Engineer: The target is an Hpt domain-containing protein from Flavobacterium sp., with this sequence: MAINYNLAKVFALADGDTDFVLKIARIFVEDVPKDLKELEKAIKQKKYEEAFLFAHKIKPSLELFGMLITHDDIILIESWAQLKGKRKEIAATFDSIKIQIGKAIKEIKKDYSIQ

The starting nanobody, numbered sequentially along its chain, is: QVQLQESGGGLVQAGGSLRLSCAASERTDIIESMGWFRQGPGKEREFAAAISWSDGSTYYADSVKGRFTISRDNDKNTVYLQMNSLKPDDTAVYYCAASLYDDEFYLILEDFYPYWGQGTQVTVSS

Structure prediction before any mutation:
């Protein structure tokens, strides 16, 4: 049983189409880590517009995969970027996002046999 | 932020046609796809059509296939929805939406569209 993600919403939409679910999972595993690296880079460089963009891009994947705490944390990143905050203010939040996404990726790869 | 403005809605008799337009402005360089969603009276909003910016691929809900055609202009700032053979069940507010993704499986999911227009009413009389 997956602890760090939940695809119940996708299964309901798929109506028994396991290939659809697999393709959604593969997209998450491939795209979210790339966008997370860009977000980290933007935070470190205080490129606020880019940080908002990548946080905003990742956000719907977190909701779709039932990662609700991580979703709330990404909203804090969006707000931090809009307010042009200090890196120290958001560092722990970003680290939590990285850990939770990393755990979800590991479980998804195992559950769907993705390399 | 990306801003979207729909136009072209109105009243039409069943069997008729309408063409919706959606103009994108502000940060249009980040748009990877655009789509149309619709919400009929007392119904949840549902996917109608989408077009990928990278390769021009189009996607349609089964309920509109063969009757609706999504297209874009050459500068990628405007999308159109040509709606033919309209039925009373097509009555809805039609929303233009823009996404930062162009993956076919994400384009049918409204969650992946962070930018939305205000909607334009289409009414199909029997």
């Amino acid at each position: 049983m997956a602890i760090n993600y939940n695809l119940a919403k996708v299964f309901a939409l798929a109506d028994g189409d396991t290939d659809f679910v697999l393709k959604i999972a593969r997209i998450f595993v491939e795209d979210v880590p790339k966008d997370l690296k860009e977000l980290e880079k933007a935070i470190k460089q205080k490129k606020y517009e880019e940080a908002f963009l990548f946080a905003h891009k990742i956000k719907p994947s977190l909701e779709l995969f039932g990662m609700l705490i991580t979703h709330d944390d990404i909203i804090l990143i969006e707000s931090w970027a809009q307010l042009k905050g200090k890196r120290k203010e958001i560092a722990a939040t970003f680290d939590s996002i990285k850990i939770q996404i990393g755990k979800a990726i590991k479980e998804i790869k195992k559950d769907y046999s993705i390399q | 932020q990306v801003q979207l403005q729909e136009s072209g809605g109105g009243l039409v008799q069943a069997g008729g046609s309408l063409r919706l337009s959606c103009a994108a402005s502000e940060r249009t360089d980040i748009i990877e796809s655009m789509g149309w969603f619709r919400q009929g009276p007392g119904k949840e909003r549902e996917f109608a059509a989408a077009i990928s910016w990278s390769d021009g691929s189009t996607y349609y809900a089964d309920s509109v296939k063969g009757r609706f055609t999504i297209s874009r202009d050459n500068d990628k700032n405007t999308v159109y929805l040509q709606m033919n053979s309209l039925k009373p069940d097509d009555t809805a507010v039609y929303y233009c939406a823009a996404s930062l993704y162009d993956d076919e499986f994400y384009l049918i999911l409204e969650d992946f569209y962070p930018y939305w227009g205000q909607g334009t009413q289409v009414t199909v009389s029997s």

Analyst: All the structures and binding effects here come from computation rather than measurement.

Engineer: Could Y106L with P114F give the binder a tighter hold on the target?

Analyst: Yes, a tighter hold is predicted, and both swaps enter the working design. In CDR3, Leu106 keeps the tyrosine's contact with target Ile27 but gives up Ile24. Pro114 meets only target His56, whereas the larger Phe114 also reaches Lys57 and Pro60. That wider packing may help, though the paired swaps can't be judged separately.

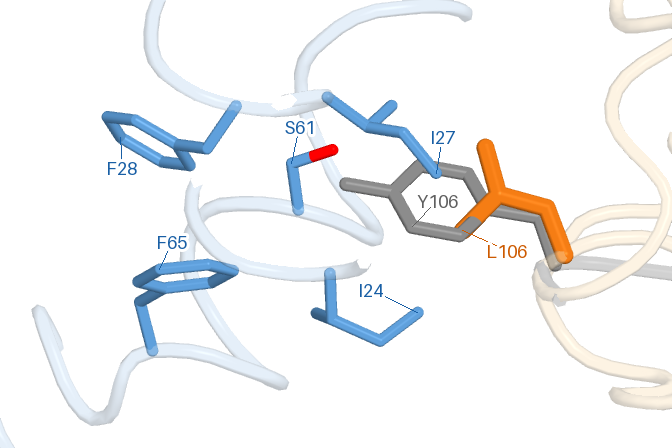
Y106L near target Ile24 and Ile27, with the old side chain gray, the new one orange and target residues blue. Here and below, any dashes link polar atoms that lie close in one sampled model; the text goes by what most predictions agree on, which may be fewer bonds.

Engineer: Tell me what L100V with L109N does to affinity.

Analyst: It sharply lowers predicted affinity, so both leucines stay. Binder Leu100 rests against target Leu53 and Lys57, and binder Leu109 against target Leu13. The variant has no reliable pose, but a shorter valine and a polar asparagine could each weaken that nonpolar packing.

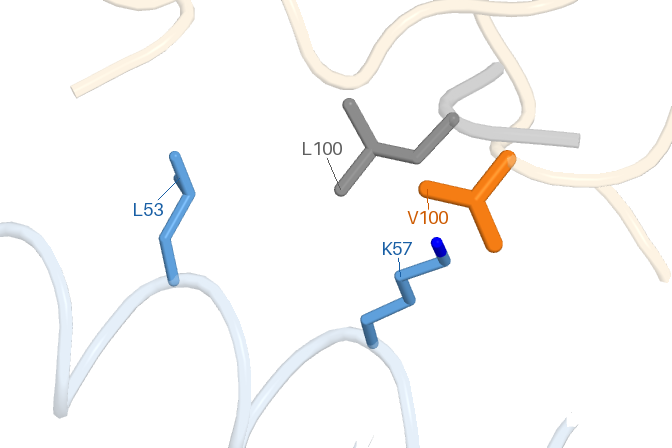
L100V beside target Leu53 and Lys57.

Engineer: Does the variant with L109R and F114M outperform the working design at binding?

Analyst: No, it is predicted to underperform badly and is dropped. Arginine brings a charge to the position beside target Leu13, while methionine removes the ring lying against target His56, Lys57 and Pro60. Either could be costly, but the variant can't be placed with confidence.

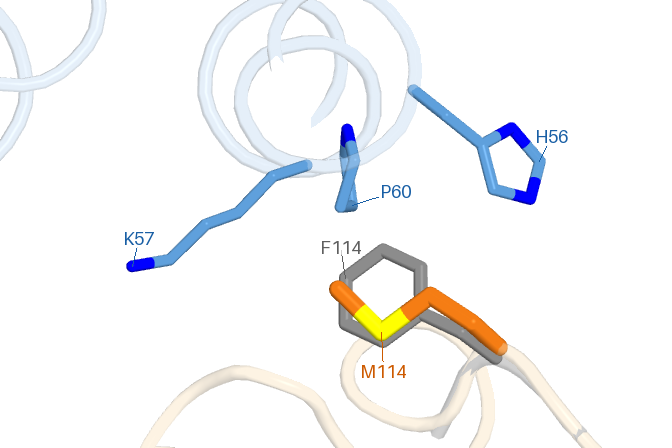
F114M laid onto the earlier design's pose, with target His56, Lys57 and Pro60.

Engineer: I wonder whether Y101H makes this a weaker binder.

Analyst: Not weaker; it is predicted to be stronger, in fact, and His101 joins the working design. Both tyrosine and histidine lie against target Lys57 and hydrogen-bond to its backbone. The smaller ring may fit more comfortably, but the unchanged contacts don't explain the gain.

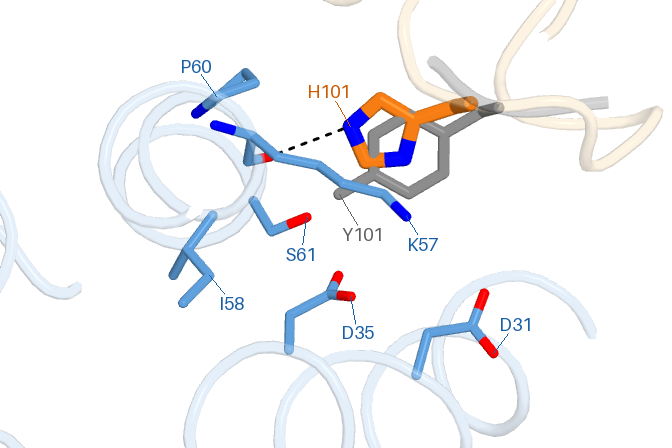
Y101H among target Asp31, Asp35, Lys57 and Pro60.

Engineer: Predict the direction in which H101E, D111I and F114D together shift affinity.

Analyst: Downward; predicted affinity drops steeply, and none is kept. No dependable pose emerges. The swaps replace the binder's His101 and Phe114 rings around target Lys57 with acids, which are costly to bury. Isoleucine also can't form binder Asp111's salt bridge to target Lys9, although it removes a like charge near target Glu63. Any of these swaps could contribute.

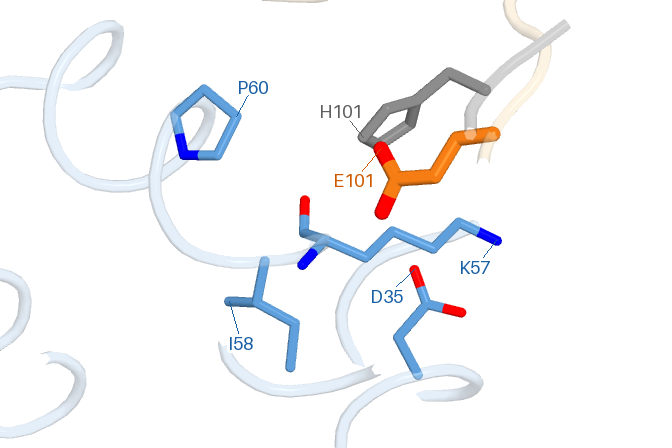
H101E laid onto the earlier design's pose, near target Asp35, Lys57 and Pro60.

Engineer: After R27S and I108D, how well does this binder bind?

Analyst: Far less well, by prediction, so the working design stands. Arg27 in CDR1 forms a salt bridge with target Glu49, and Ile108 in CDR3 leans on target Phe20. The new contacts are uncertain, but serine can't supply that charge pairing, and aspartate is presumably a poor partner for a hydrophobic ring.

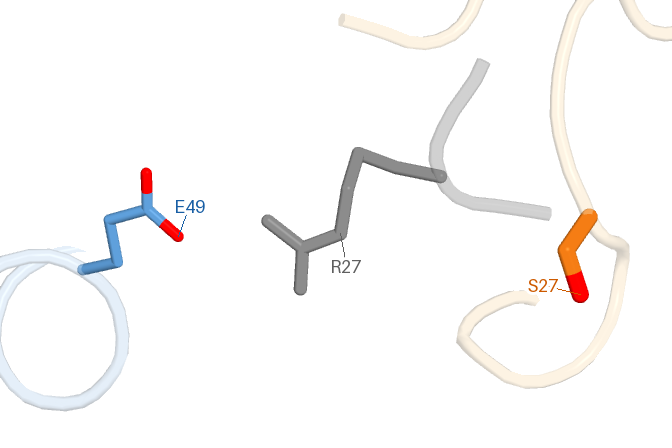
R27S laid onto the earlier design's pose, with target Glu49.

Engineer: Could D103E with F112I tighten the hold?

Analyst: No, the modelled hold is much looser, and both are set aside. Binder Asp103 touches target Ile27 close to the negative Asp31, and glutamate retains that like charge. Binder Phe112 covers target Pro60, Ser61 and Leu64, a patch that branched isoleucine may fill poorly. Without a trustworthy pose, that remains a guess.

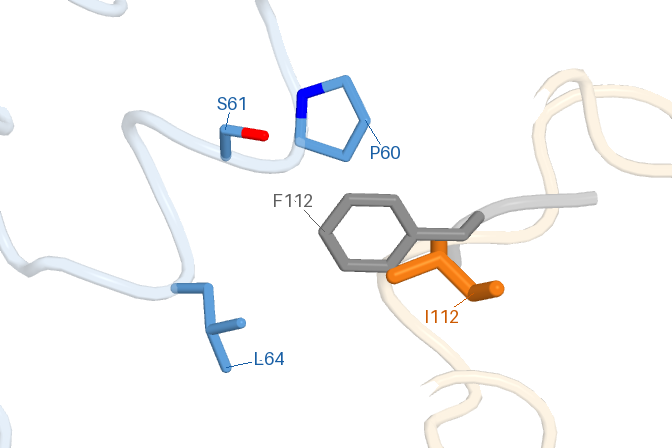
F112I beside target Pro60, Ser61 and Leu64.

Engineer: Tell me what L100Y does to affinity.

Analyst: It lowers computed affinity, so Leu100 stays. Tyrosine keeps leucine's contacts with target Leu53 and Lys57 and adds His56, but binder Phe114 loses touch with target Lys57. The bulkier ring may crowd its neighbour, so an added contact need not be a net gain.

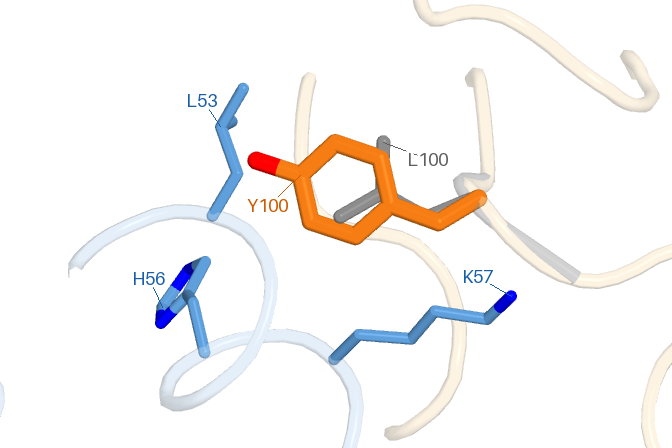
L100Y with target Leu53, His56 and Lys57.

Engineer: Does the F105Y variant outperform the working design?

Analyst: Yes, it is predicted to outperform, and the swap is carried forward. Binder Tyr105 preserves the ring's packing against target Phe20, Lys23 and Ile27, reaches Ile24, and gains a hydrogen bond to Lys23. The hydroxyl seems to add a polar interaction without sacrificing the hydrophobic fit.

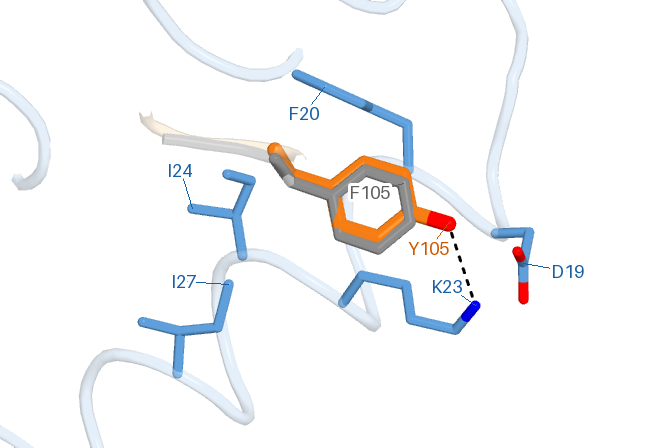
F105Y among target Phe20, Lys23, Ile24 and Ile27.

Engineer: I wonder whether Y105D weakens the binder.

Analyst: Yes, it is predicted to be much weaker, so Tyr105 remains. Aspartate still touches target Phe20 and Lys23 but loses Ile24, Ile27 and the hydrogen bond. An acid beside a lysine might look attractive, yet this largely hydrophobic patch appears to need the ring's broad surface.

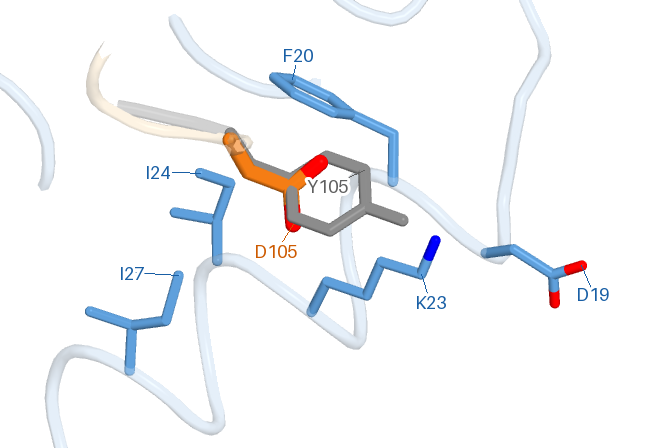
Y105D among target Asp19, Phe20, Lys23, Ile24 and Ile27.

Engineer: Predict which way D102S, D103N and Y115H together shift affinity.

Analyst: Upward; affinity is expected to rise, and all three enter the working design. Binder Asn103 keeps the contact with target Ile27 while removing the negative charge near target Asp31. Binder position 102 has no steady contact before or after, and His115 loses the tyrosine's faint brush with target Leu53. Elsewhere, target His56 now meets binder Leu100 instead of Phe114, and binder Tyr105 lets go of target Ile24. Reduced repulsion is a plausible reason, but no swap is isolated here.

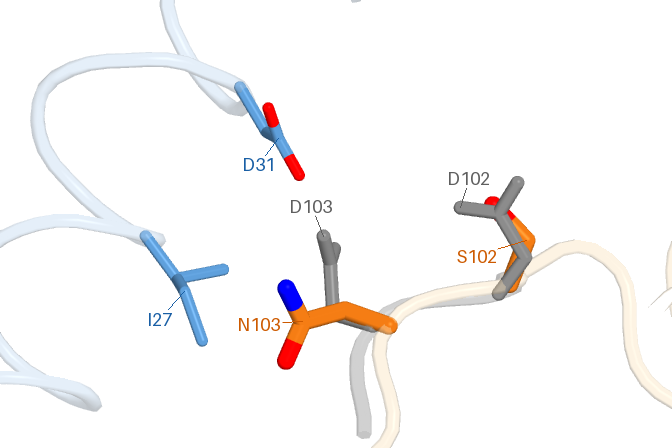
D103N and D102S, with target Ile27 and Asp31.

Engineer: After F112N, how well does the binder bind?

Analyst: Much less well in the prediction, so Phe112 is retained. Its ring spans target Pro60, Ser61 and Leu64, whereas asparagine only grazes Pro60. Binder Leu100 also loses target His56, and binder Leu109 loses target Leu13, suggesting that the ring helps seat the rest of CDR3.

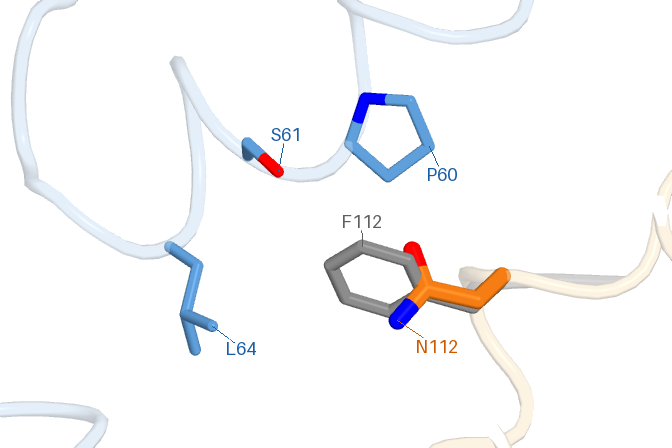
F112N with target Pro60, Ser61 and Leu64.

Engineer: Could I30E with L106R give a tighter hold?

Analyst: No, a far looser hold is predicted, and neither is adopted. Binder Glu30 still touches target Leu53. Binder Arg106 keeps target Ile27 and adds a salt bridge to Asp31 and a hydrogen bond to Ser61. Meanwhile, binder Leu109 gains target Phe20, and binder Arg27 loses its bridge to target Glu49. Stripping water from charged groups at hydrophobic sites may cost more than the new bonds repay.

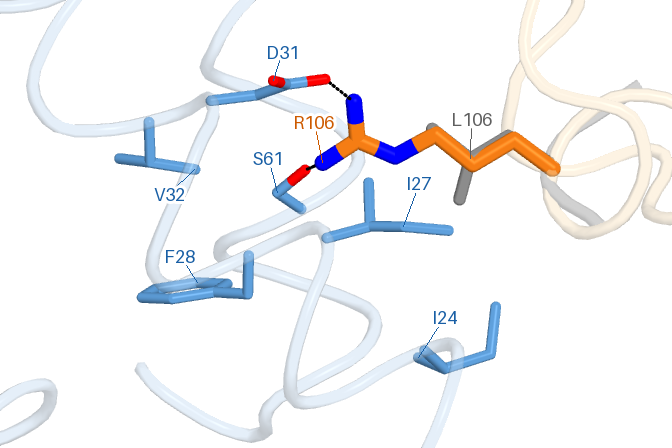
L106R among target Ile24, Ile27, Asp31 and Ser61.

Engineer: Tell me what F112Q does to affinity.

Analyst: It greatly lowers predicted affinity, and the working design keeps Phe112. Glutamine holds on to target Pro60 but loses Ser61 and Leu64, and binder Leu109 again parts from target Leu13. Even this longer amide seems unable to replace a flat, nonpolar ring.

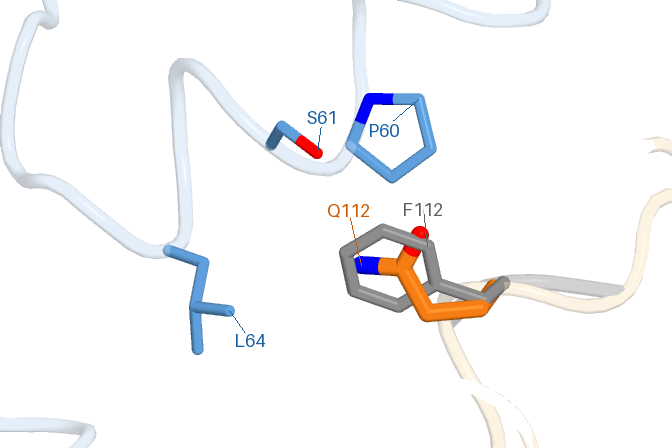
F112Q beside target Pro60, Ser61 and Leu64.

Engineer: Does the variant with I30L, N103S and I108L outperform the working design?

Analyst: No, it is predicted to underperform and isn't kept. Binder Leu30 still meets target Leu53, and binder Ser103 still meets target Ile27. Binder Leu108, however, only skims target Phe20, which isoleucine packs against. Side-chain shape may matter there, although the other swaps could share the blame.

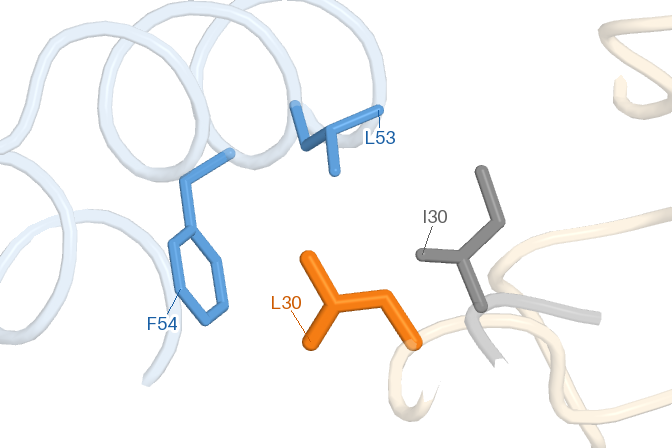
I30L next to target Leu53 and Phe54.

Engineer: I wonder whether R27N makes this a weaker binder.

Analyst: Not weaker, just about equivalent in the prediction, and the working design keeps Arg27. Asparagine loses the salt bridge to target Glu49 and finds no steady replacement. That bridge therefore seems to contribute little, which hints that I108D was the more damaging swap when paired with R27S.

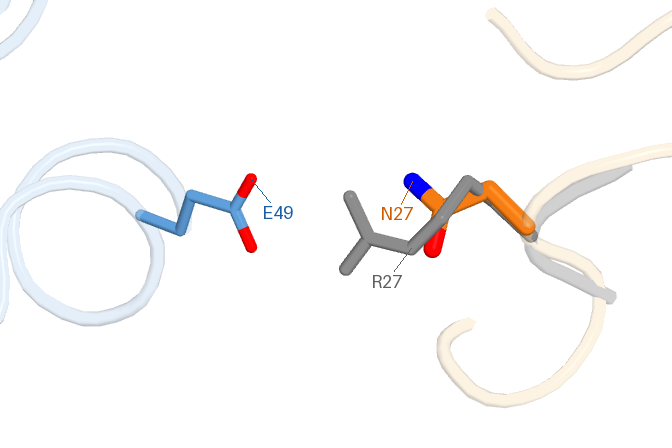
R27N with target Glu49.

Engineer: Which design is best overall?

Analyst: The one carrying Y101H, D102S, D103N, F105Y, Y106L, P114F and Y115H. It is predicted to bind far better than the starting nanobody, with a confidently modelled interface. Its sequence is: QVQLQESGGGLVQAGGSLRLSCAASERTDIIESMGWFRQGPGKEREFAAAISWSDGSTYYADSVKGRFTISRDNDKNTVYLQMNSLKPDDTAVYYCAASLHSNEYLLILEDFYFHWGQGTQVTVSS

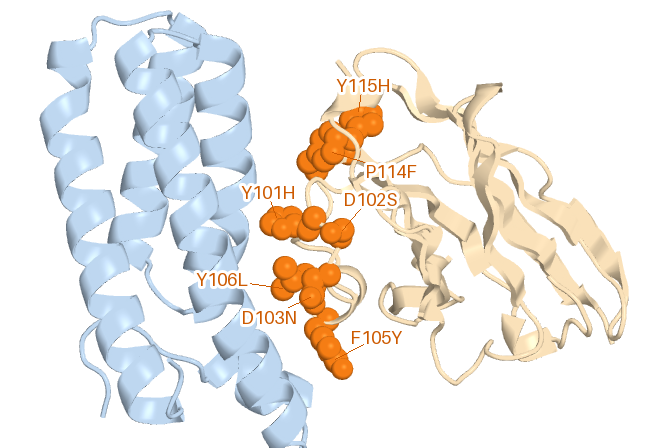
The whole final complex, with the target pale blue, the binder pale orange and side chains that differ from the start as orange spheres.

Engineer: What does this target want from a binder?

Analyst: The predictions favor a largely hydrophobic CDR3 laid across the target's helices. The clearest needs are phenylalanine at binder position 112, over target Pro60, Ser61 and Leu64, and tyrosine at binder 105, packed against target Phe20, Lys23 and Ile27 with a hydrogen bond to Lys23. Around target Lys57, they prefer the binder's Leu100 and His101 to tyrosine at either position.

Aliphatic binder residues fill out the interface: Ile30 on target Leu53, Leu106 on target Ile27, Ile108 on target Phe20 and Leu109 on target Leu13. Neutral Asn103 appears to suit the spot near target Asp31. These preferences are less certain because they come from combined swaps. Binder Phe114 arrives in a favorable pair but isn't among the final model's steady contacts, and the Arg27 salt bridge looks dispensable.

The predictions argue against trading the key rings for small polar side chains, crowding binder position 100, or placing charges on hydrophobic patches, even where a new salt bridge can form.